The target was a bacterial (S)-ureidoglycine aminohydrolase cupin domain-containing protein, possibly a single domain of it.

Target sequence: MIDLSVFTALSGIDLGQLKDKPTTLNPGQQEAAHSLWTSPDGVLEIGLWECTPGQFTADRSAAAEFCYFLEGRIVMTHLDGTKKTLGPGDAIMLPKGWKGTWEIQEHTRKIFVFFEG

Starting nanobody (VHH), numbered sequentially along the chain: DVQLVESGGGLVQAGGSLRLSCAASGFTYDEYYSYWGRQAPGKGREWVSGITLEGGETAYASSVKGRFTISRDNAKNTLYLQMNNLKPEDTALYYCARKVLSIPGLDYWGQGTQVTVSS

Here is the predicted structure of the unmutated complex.
């Protein structure tokens, strides 16, 4: 029996209470996240995330991540110094093993897919 | 605060059965992906079984498929692992775990419950 999961009005879904971002480089930066769907073996997870302005470190050694941004402005810096700027309607694929920093320039919301491979 | 408390382990003869329980507090099992894992002496952690957020689909490691059954009781906020036809190779510390959404690879997990299968 197949039950199709449908998620609408993604920008408006309440993600719950904002909490301190553990990897932040700018004390006071906060985030929230809400899982939308997870495969039964845990290999794939789809969720929503939001974050207040500031910089944080990110490590994707455990999973690749596809991001589609619904609002905000983000600069991602790879370890070699390469930068990518993203905003609403933009997407990025962070391969497994990617490490870098994210700079959140405006309150940002994304839908993401983690793939543990 | 997030807590996961496992129970139901013990010593059992090969071919026997045990039912493990994992009571959760600080979240509900329909909010975050949660699973059973195990760690045998001198080995790394092994994923054993998981269940979807809605509870409709389950998955198992090949080594336990057909012998173990994951289930949950949302009213008690408790995850279960029914283990049948146990083998000495199933001897391990069994733990339940929950993912942290914003940091892949960093999960919450309990202290575990020991299962020892004698031959």

All structures and binding effects here were predicted by computation, and none was measured.

## Design 1

T52W and A59I changed two CDR2 residues of the starting nanobody, the first incumbent (the best design so far). Both rested on target Pro40, and Ala59 also touched target Asp41. Predicted affinity fell sharply. No reliable binding pose emerged, perhaps because the larger side chains crowded this target loop.

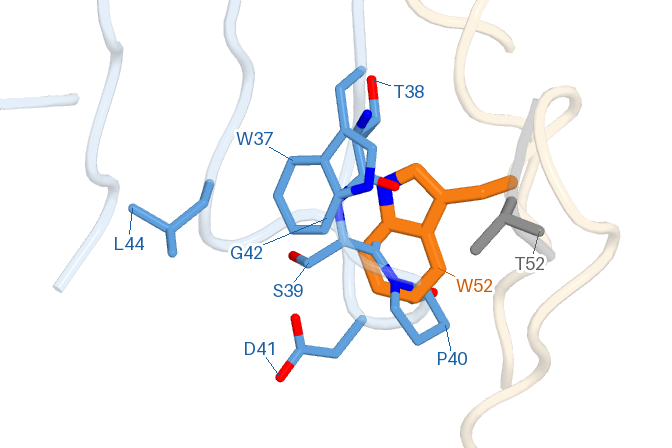
T52W laid onto the incumbent's pose near target Pro40 and Asp41, with the old side chain gray, the new one orange and target residues blue. Here and below, any dashes link polar atoms that lie close in one sampled model; the discussion ignores those that don't recur across predictions.

## Design 2

G50P and G105K replaced binder glycines that grazed target Pro40 and Ala62, respectively. The design was expected to be a much weaker binder and could not be placed with confidence. Glycine permits backbone shapes and close approaches that proline or lysine may have prevented.

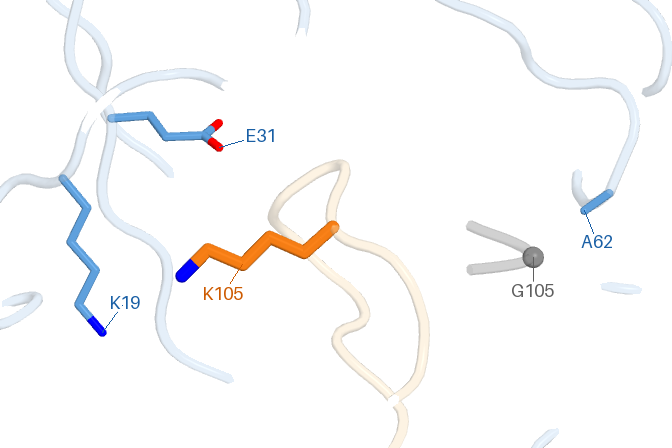
G105K on the incumbent's pose, with target Lys19, Glu31 and Ala62.

## Design 3

S34D, T52N and S102A changed one residue in each CDR. Ser34 had no consistent target contact, Thr52 lay against target Pro40, and Ser102 hydrogen-bonded to target Glu31. The mutations were predicted to strengthen binding, and all three passed into the new incumbent.

Asp34 still had no consistent partner, Asn52 touched target Thr38, and the Ala102 backbone hydrogen-bonded to target Glu45. The binder's own Glu31 settled against target His34, hydrogen-bonding to it and to the target Ser35 backbone. These bonds may have outweighed the packing lost between binder Tyr33 and target Thr38, and between binder Leu101 and target Ala33 and His34. No single mutation could be credited.

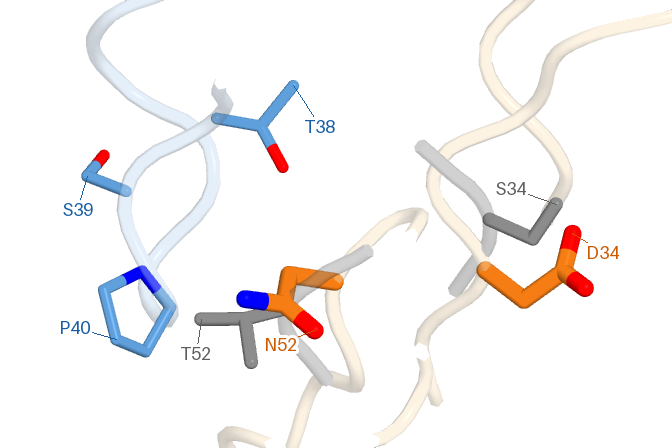
T52N and S34D, with target Thr38, Ser39 and Pro40.

## Design 4

E54F, T58W and K99Y introduced aromatic rings. Glu54 and Thr58 had only brushed target Leu36 and Pro40, respectively, whereas Lys99 formed a salt bridge with target Glu116 and a hydrogen bond to the target Gly42 backbone. The set was predicted to be very harmful. Its pose was uncertain, and losing the charge pair was one plausible cause.

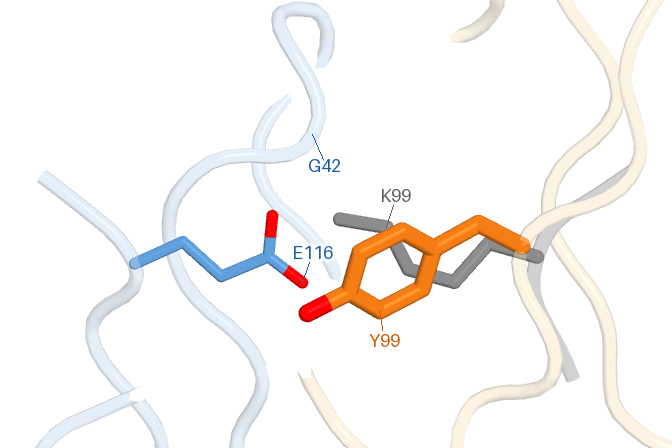
K99Y on the incumbent's pose, with target Gly42 and Glu116.

## Design 5

Y33V, I51W and L101S came together. Tyr33 lay along target Pro40, Asp41 and Gly42 and hydrogen-bonded to their backbone. Ile51 skimmed target Pro40, and Leu101 touched target Ser35, Thr38 and Glu45. Predicted affinity fell steeply, and no dependable pose remained. Valine lacks tyrosine's reach and hydroxyl, and serine offers less packing surface than leucine, so either loss could have mattered.

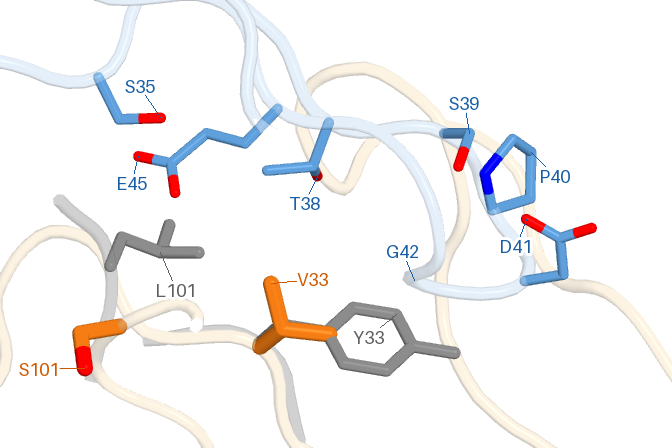
Y33V and L101S on the incumbent's pose, with target Ser35, Pro40, Gly42 and Glu45.

## Design 6

K99N and A102R altered CDR3, where Lys99 bonded to target Glu116 and Gly42, and the Ala102 backbone to target Glu45. The pair was expected to hurt badly and gave no trustworthy pose. Asparagine cannot form a salt bridge, and a positive charge farther along the loop was apparently no substitute.

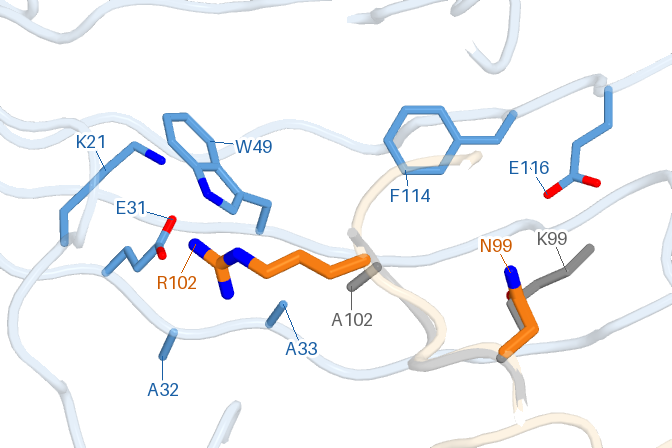
A102R and K99N on the incumbent's pose, with target Glu31, Trp49, Phe114 and Glu116.

## Design 7

Y33K replaced the ring on the target's Pro40–Gly42 loop, and L101I reshaped the side chain on target Ser35, Thr38 and Glu45. Together they were predicted to weaken binding greatly. The pose was unresolved. Flexible lysine probably mimicked the ring poorly, though isoleucine's branching near the backbone may also have contributed.

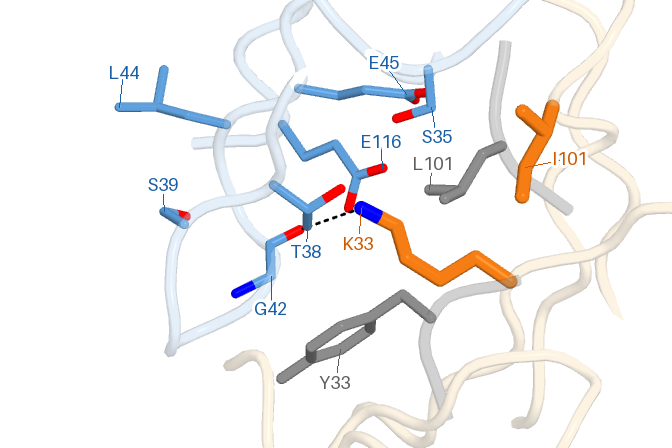
Y33K and L101I, with target Ser35, Thr38, Gly42 and Glu45.

## Design 8

The mutations were D30P, Y33S and N52S. Asp30 had no regular target partner, Tyr33 held the target's Pro40–Gly42 loop, and Asn52 touched target Thr38. A far weaker binder was expected, with no clear placement. Serine at position 33 kept a hydroxyl but was probably too short to reach the loop's backbone.

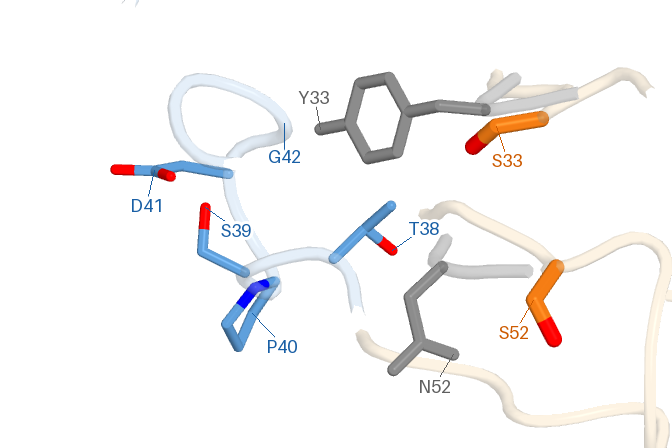
Y33S and N52S, with target Thr38 through Gly42.

## Design 9

E31D shortened the binder residue bonded to target His34 and Ser35, E54N changed one grazing target Leu36, and K99W replaced the partner of target Glu116 and Gly42. Predicted affinity fell a long way. No convincing complex formed, possibly because tryptophan put neutral bulk where a charge had been paired.

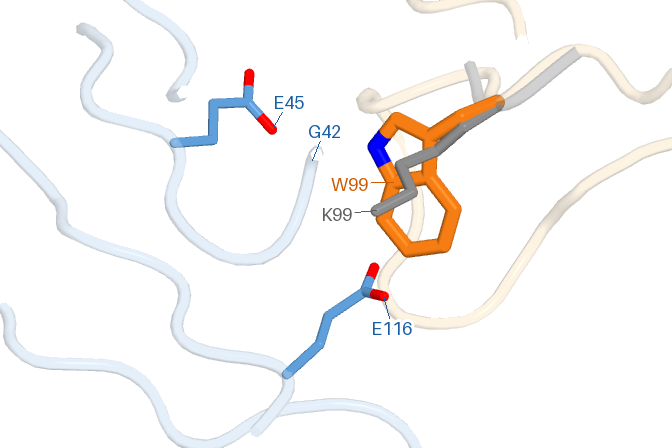
K99W on the incumbent's pose, with target Gly42, Glu45 and Glu116.

## Design 10

A59V enlarged the side chain against target Pro40 and Asp41, while K99T removed the lysine reaching target Glu116 and Gly42. The combination was predicted to be severely harmful and left the pose in doubt. Crowding at the loop, the missing salt bridge or both could have been responsible.

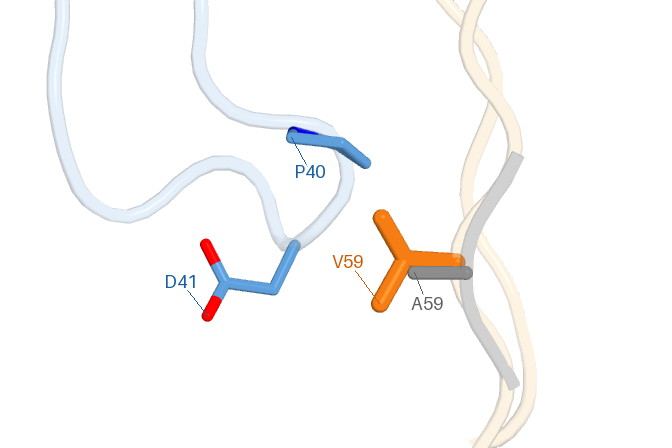
A59V on the incumbent's pose, with target Pro40 and Asp41.

## Design 11

N52S, A102F and P104Y changed residues that contacted target Thr38, Glu45 and Phe114, respectively. They were expected to hurt greatly, and no reliable contacts could be assigned. The aromatic rings may have been too bulky for CDR3, and removing proline may have loosened its shape.

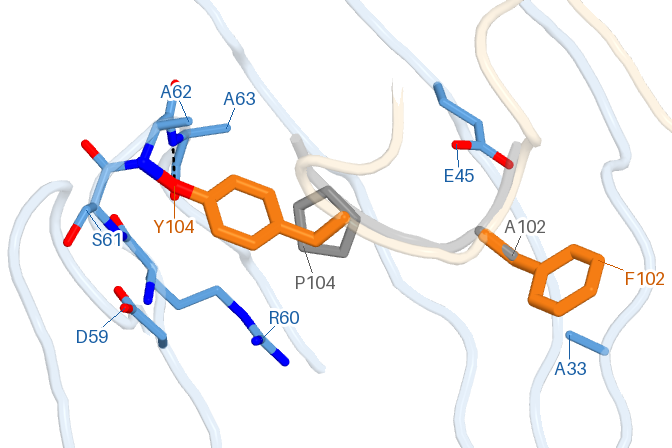
P104Y and A102F, with target Ala33, Glu45, Arg60 and Ala63.

## Design 12

L53D and A102L altered residues whose backbones hydrogen-bonded to target Thr38 and Glu45, respectively. Leu53 also leaned on target Ser35. The design was expected to be a much weaker binder and had no settled pose. Aspartate may have been costly to shield from water, or leucine too large for the alanine's space.

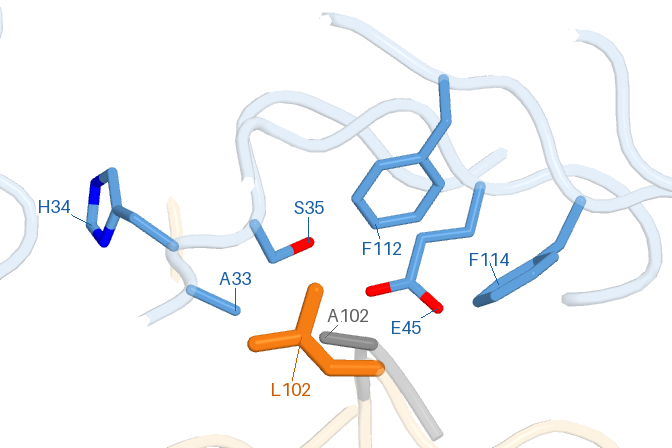
A102L, with target Ala33, Glu45, Phe112 and Phe114.

## Design 13

E31N and Y33S changed the CDR1 residues bonded to the target's His34–Ser35 stretch and Pro40–Gly42 loop, while T58V changed one skimming target Pro40. Predicted affinity fell heavily. The binder could not be confidently positioned, consistent with losing the tyrosine's grip, although the other mutations could have shared the blame.

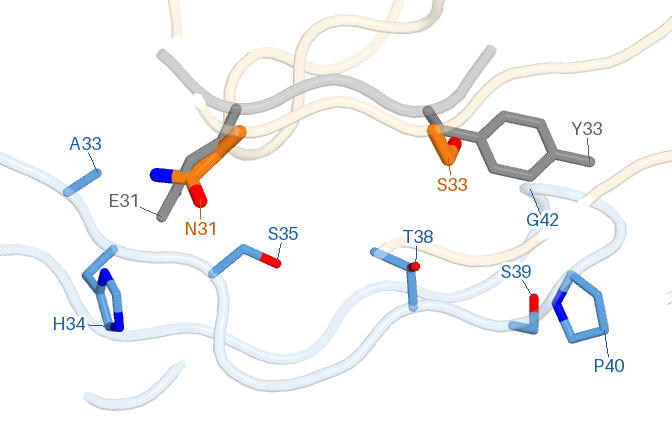
Y33S and E31N, with target His34, Ser35, Pro40 and Gly42.

## Design 14

E57D shortened a side chain resting on target Pro40, and K99T replaced the partner of target Glu116 and Gly42. The pair was predicted to weaken binding drastically, with no credible pose. Since E57D preserved its charge, the lost lysine seemed the likelier cause.

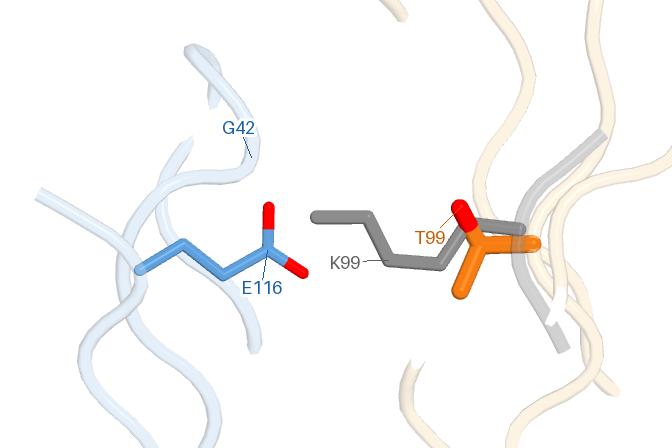
K99T on the incumbent's pose, with target Gly42 and Glu116.

## Design 15

This design combined L53Y, E54I and K99R. Leu53 contacted target Ser35 and Thr38, Glu54 brushed target Leu36, and Lys99 bonded to target Glu116 and Gly42. It was expected to be a weaker binder, so the incumbent stayed.

Arg99 kept the lysine's bonds, which may explain why the decline was smaller than in designs with a neutral residue there. Tyr53 had no lasting contact, and Ile54 only grazed target Ser35 and Leu36. Binder Ala102 gained packing with target Phe112, but binder Glu57, Ala59 and Leu101 lost contact with target Pro40, Asp41 and Thr38, respectively, suggesting a looser fit.

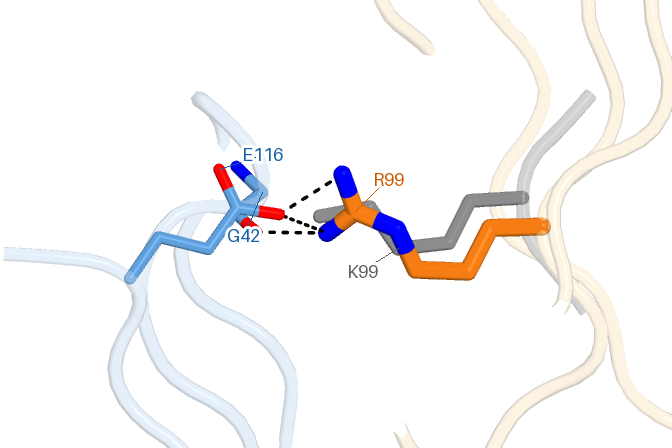
K99R, with target Gly42 and Glu116.

## Design 16

N52T restored the original threonine where asparagine touched target Thr38, and E54I replaced the glutamate at the edge of target Leu36. Predicted affinity rose, and this design became the incumbent.

Thr52 touched both target Thr38 and Pro40, and Ile54 packed against target Leu36, a nonpolar side chain better matched to isoleucine than to glutamate. This packing may have compensated for binder Leu53 losing its contacts with target Ser35 and Thr38, and binder Lys99 its hydrogen bond to target Gly42. Neither mutation was tested alone.

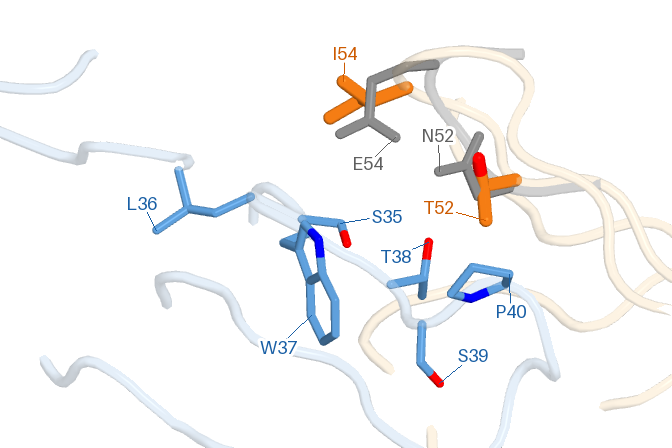
N52T and E54I, with target Leu36, Thr38 and Pro40.

## Design 17

E31K reversed the charge of the binder residue on target His34 and Ser35, while L53E replaced a leucine now without a regular target contact. The pair was predicted to be harmful and was not kept.

Lys31 retained the hydrogen bond to the target Ser35 backbone but lost target His34, and Glu53 found no steady partner. Binder Asp107 also came close to target Glu116. The lost histidine contact and repulsion between these acids were both plausible costs.

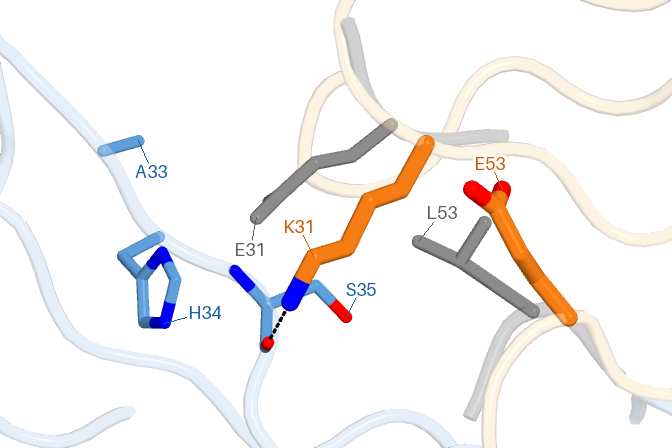
E31K and L53E, with target Ala33, His34 and Ser35.

## Design 18

E31D and E57D shortened the binder's glutamates on target His34–Ser35 and Pro40, and L101F enlarged the residue on target Ser35 and Glu45. They were expected to hurt severely. With no dependable pose, contacts could not explain the result, but shorter reach or an oversized ring might have contributed.

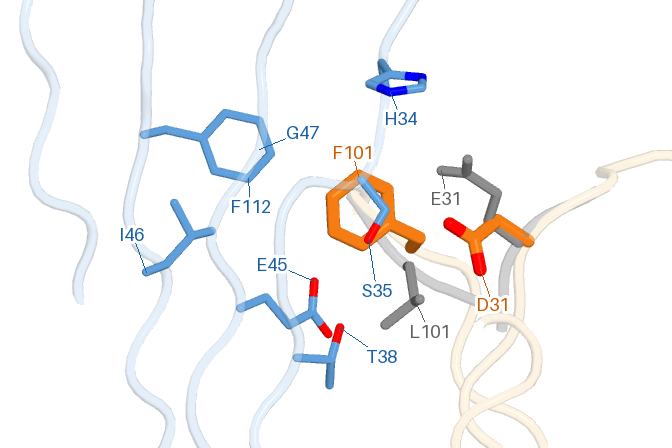
L101F and E31D, with target His34, Ser35, Glu45 and Phe112.

## Design 19

Y33K and K99V replaced the tyrosine on the target's Pro40–Gly42 loop and the lysine paired with target Glu116. Predicted affinity fell sharply, and the binder's placement became uncertain. A lysine at position 33 apparently could not make up for losing both the ring and the original charge pair.

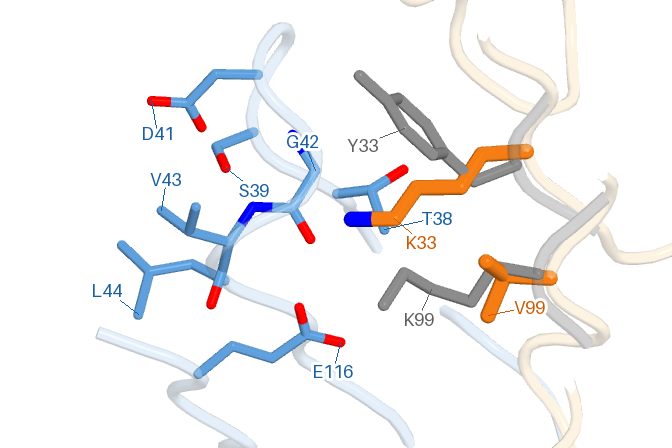
Y33K and K99V on the incumbent's pose, with target Asp41, Gly42 and Glu116.

## Final design

Design 16 was the best overall and was expected to be a much stronger binder than the start, with a confidently modelled interface. Its net mutations were S34D, E54I and S102A.

Final sequence: DVQLVESGGGLVQAGGSLRLSCAASGFTYDEYYDYWGRQAPGKGREWVSGITLIGGETAYASSVKGRFTISRDNAKNTLYLQMNNLKPEDTALYYCARKVLAIPGLDYWGQGTQVTVSS

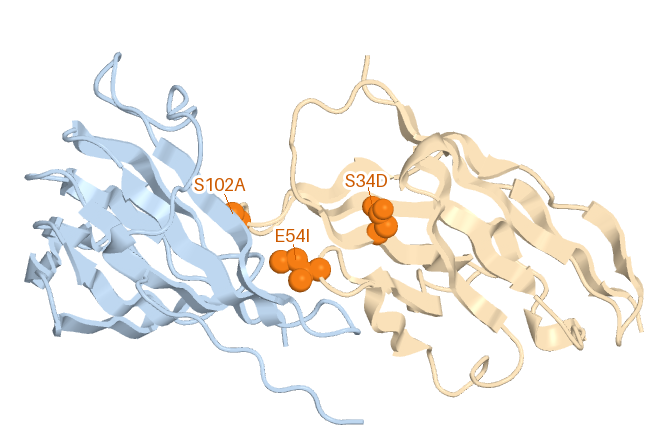
The final complex, with the target pale blue, the binder pale orange and side chains that differ from the start as orange spheres.

## What the predictions favored

The predictions favored a binder fitted closely around the target's Pro40–Gly42 loop. Binder Tyr33 supplied an aromatic ring and hydrogen bonds to the loop's backbone, supported by packing from binder Trp47, Glu57 and the compact Thr52 and Ala59. A long, positive side chain at binder position 99 paired with target Glu116. Lysine was retained there, although arginine made the same salt bridge.

Along the target's strands, the favored binder offered a hydrogen-bonding glutamate at 31 for target His34 and Ser35, a nonpolar isoleucine at 54 for target Leu36, and leucine at 101 for target Ser35 and Glu45. A small alanine at 102 bonded through its backbone to target Glu45, and proline at 104 rested on target Arg60 and Phe114.

The predictions most consistently disfavored designs that replaced binder Tyr33 or removed the charge at 99. They also went against designs that changed binder Glu31 or Leu101, or put bulky residues at 52, 59 or 102. Every design carried several mutations, so these preferences were inferred from combinations.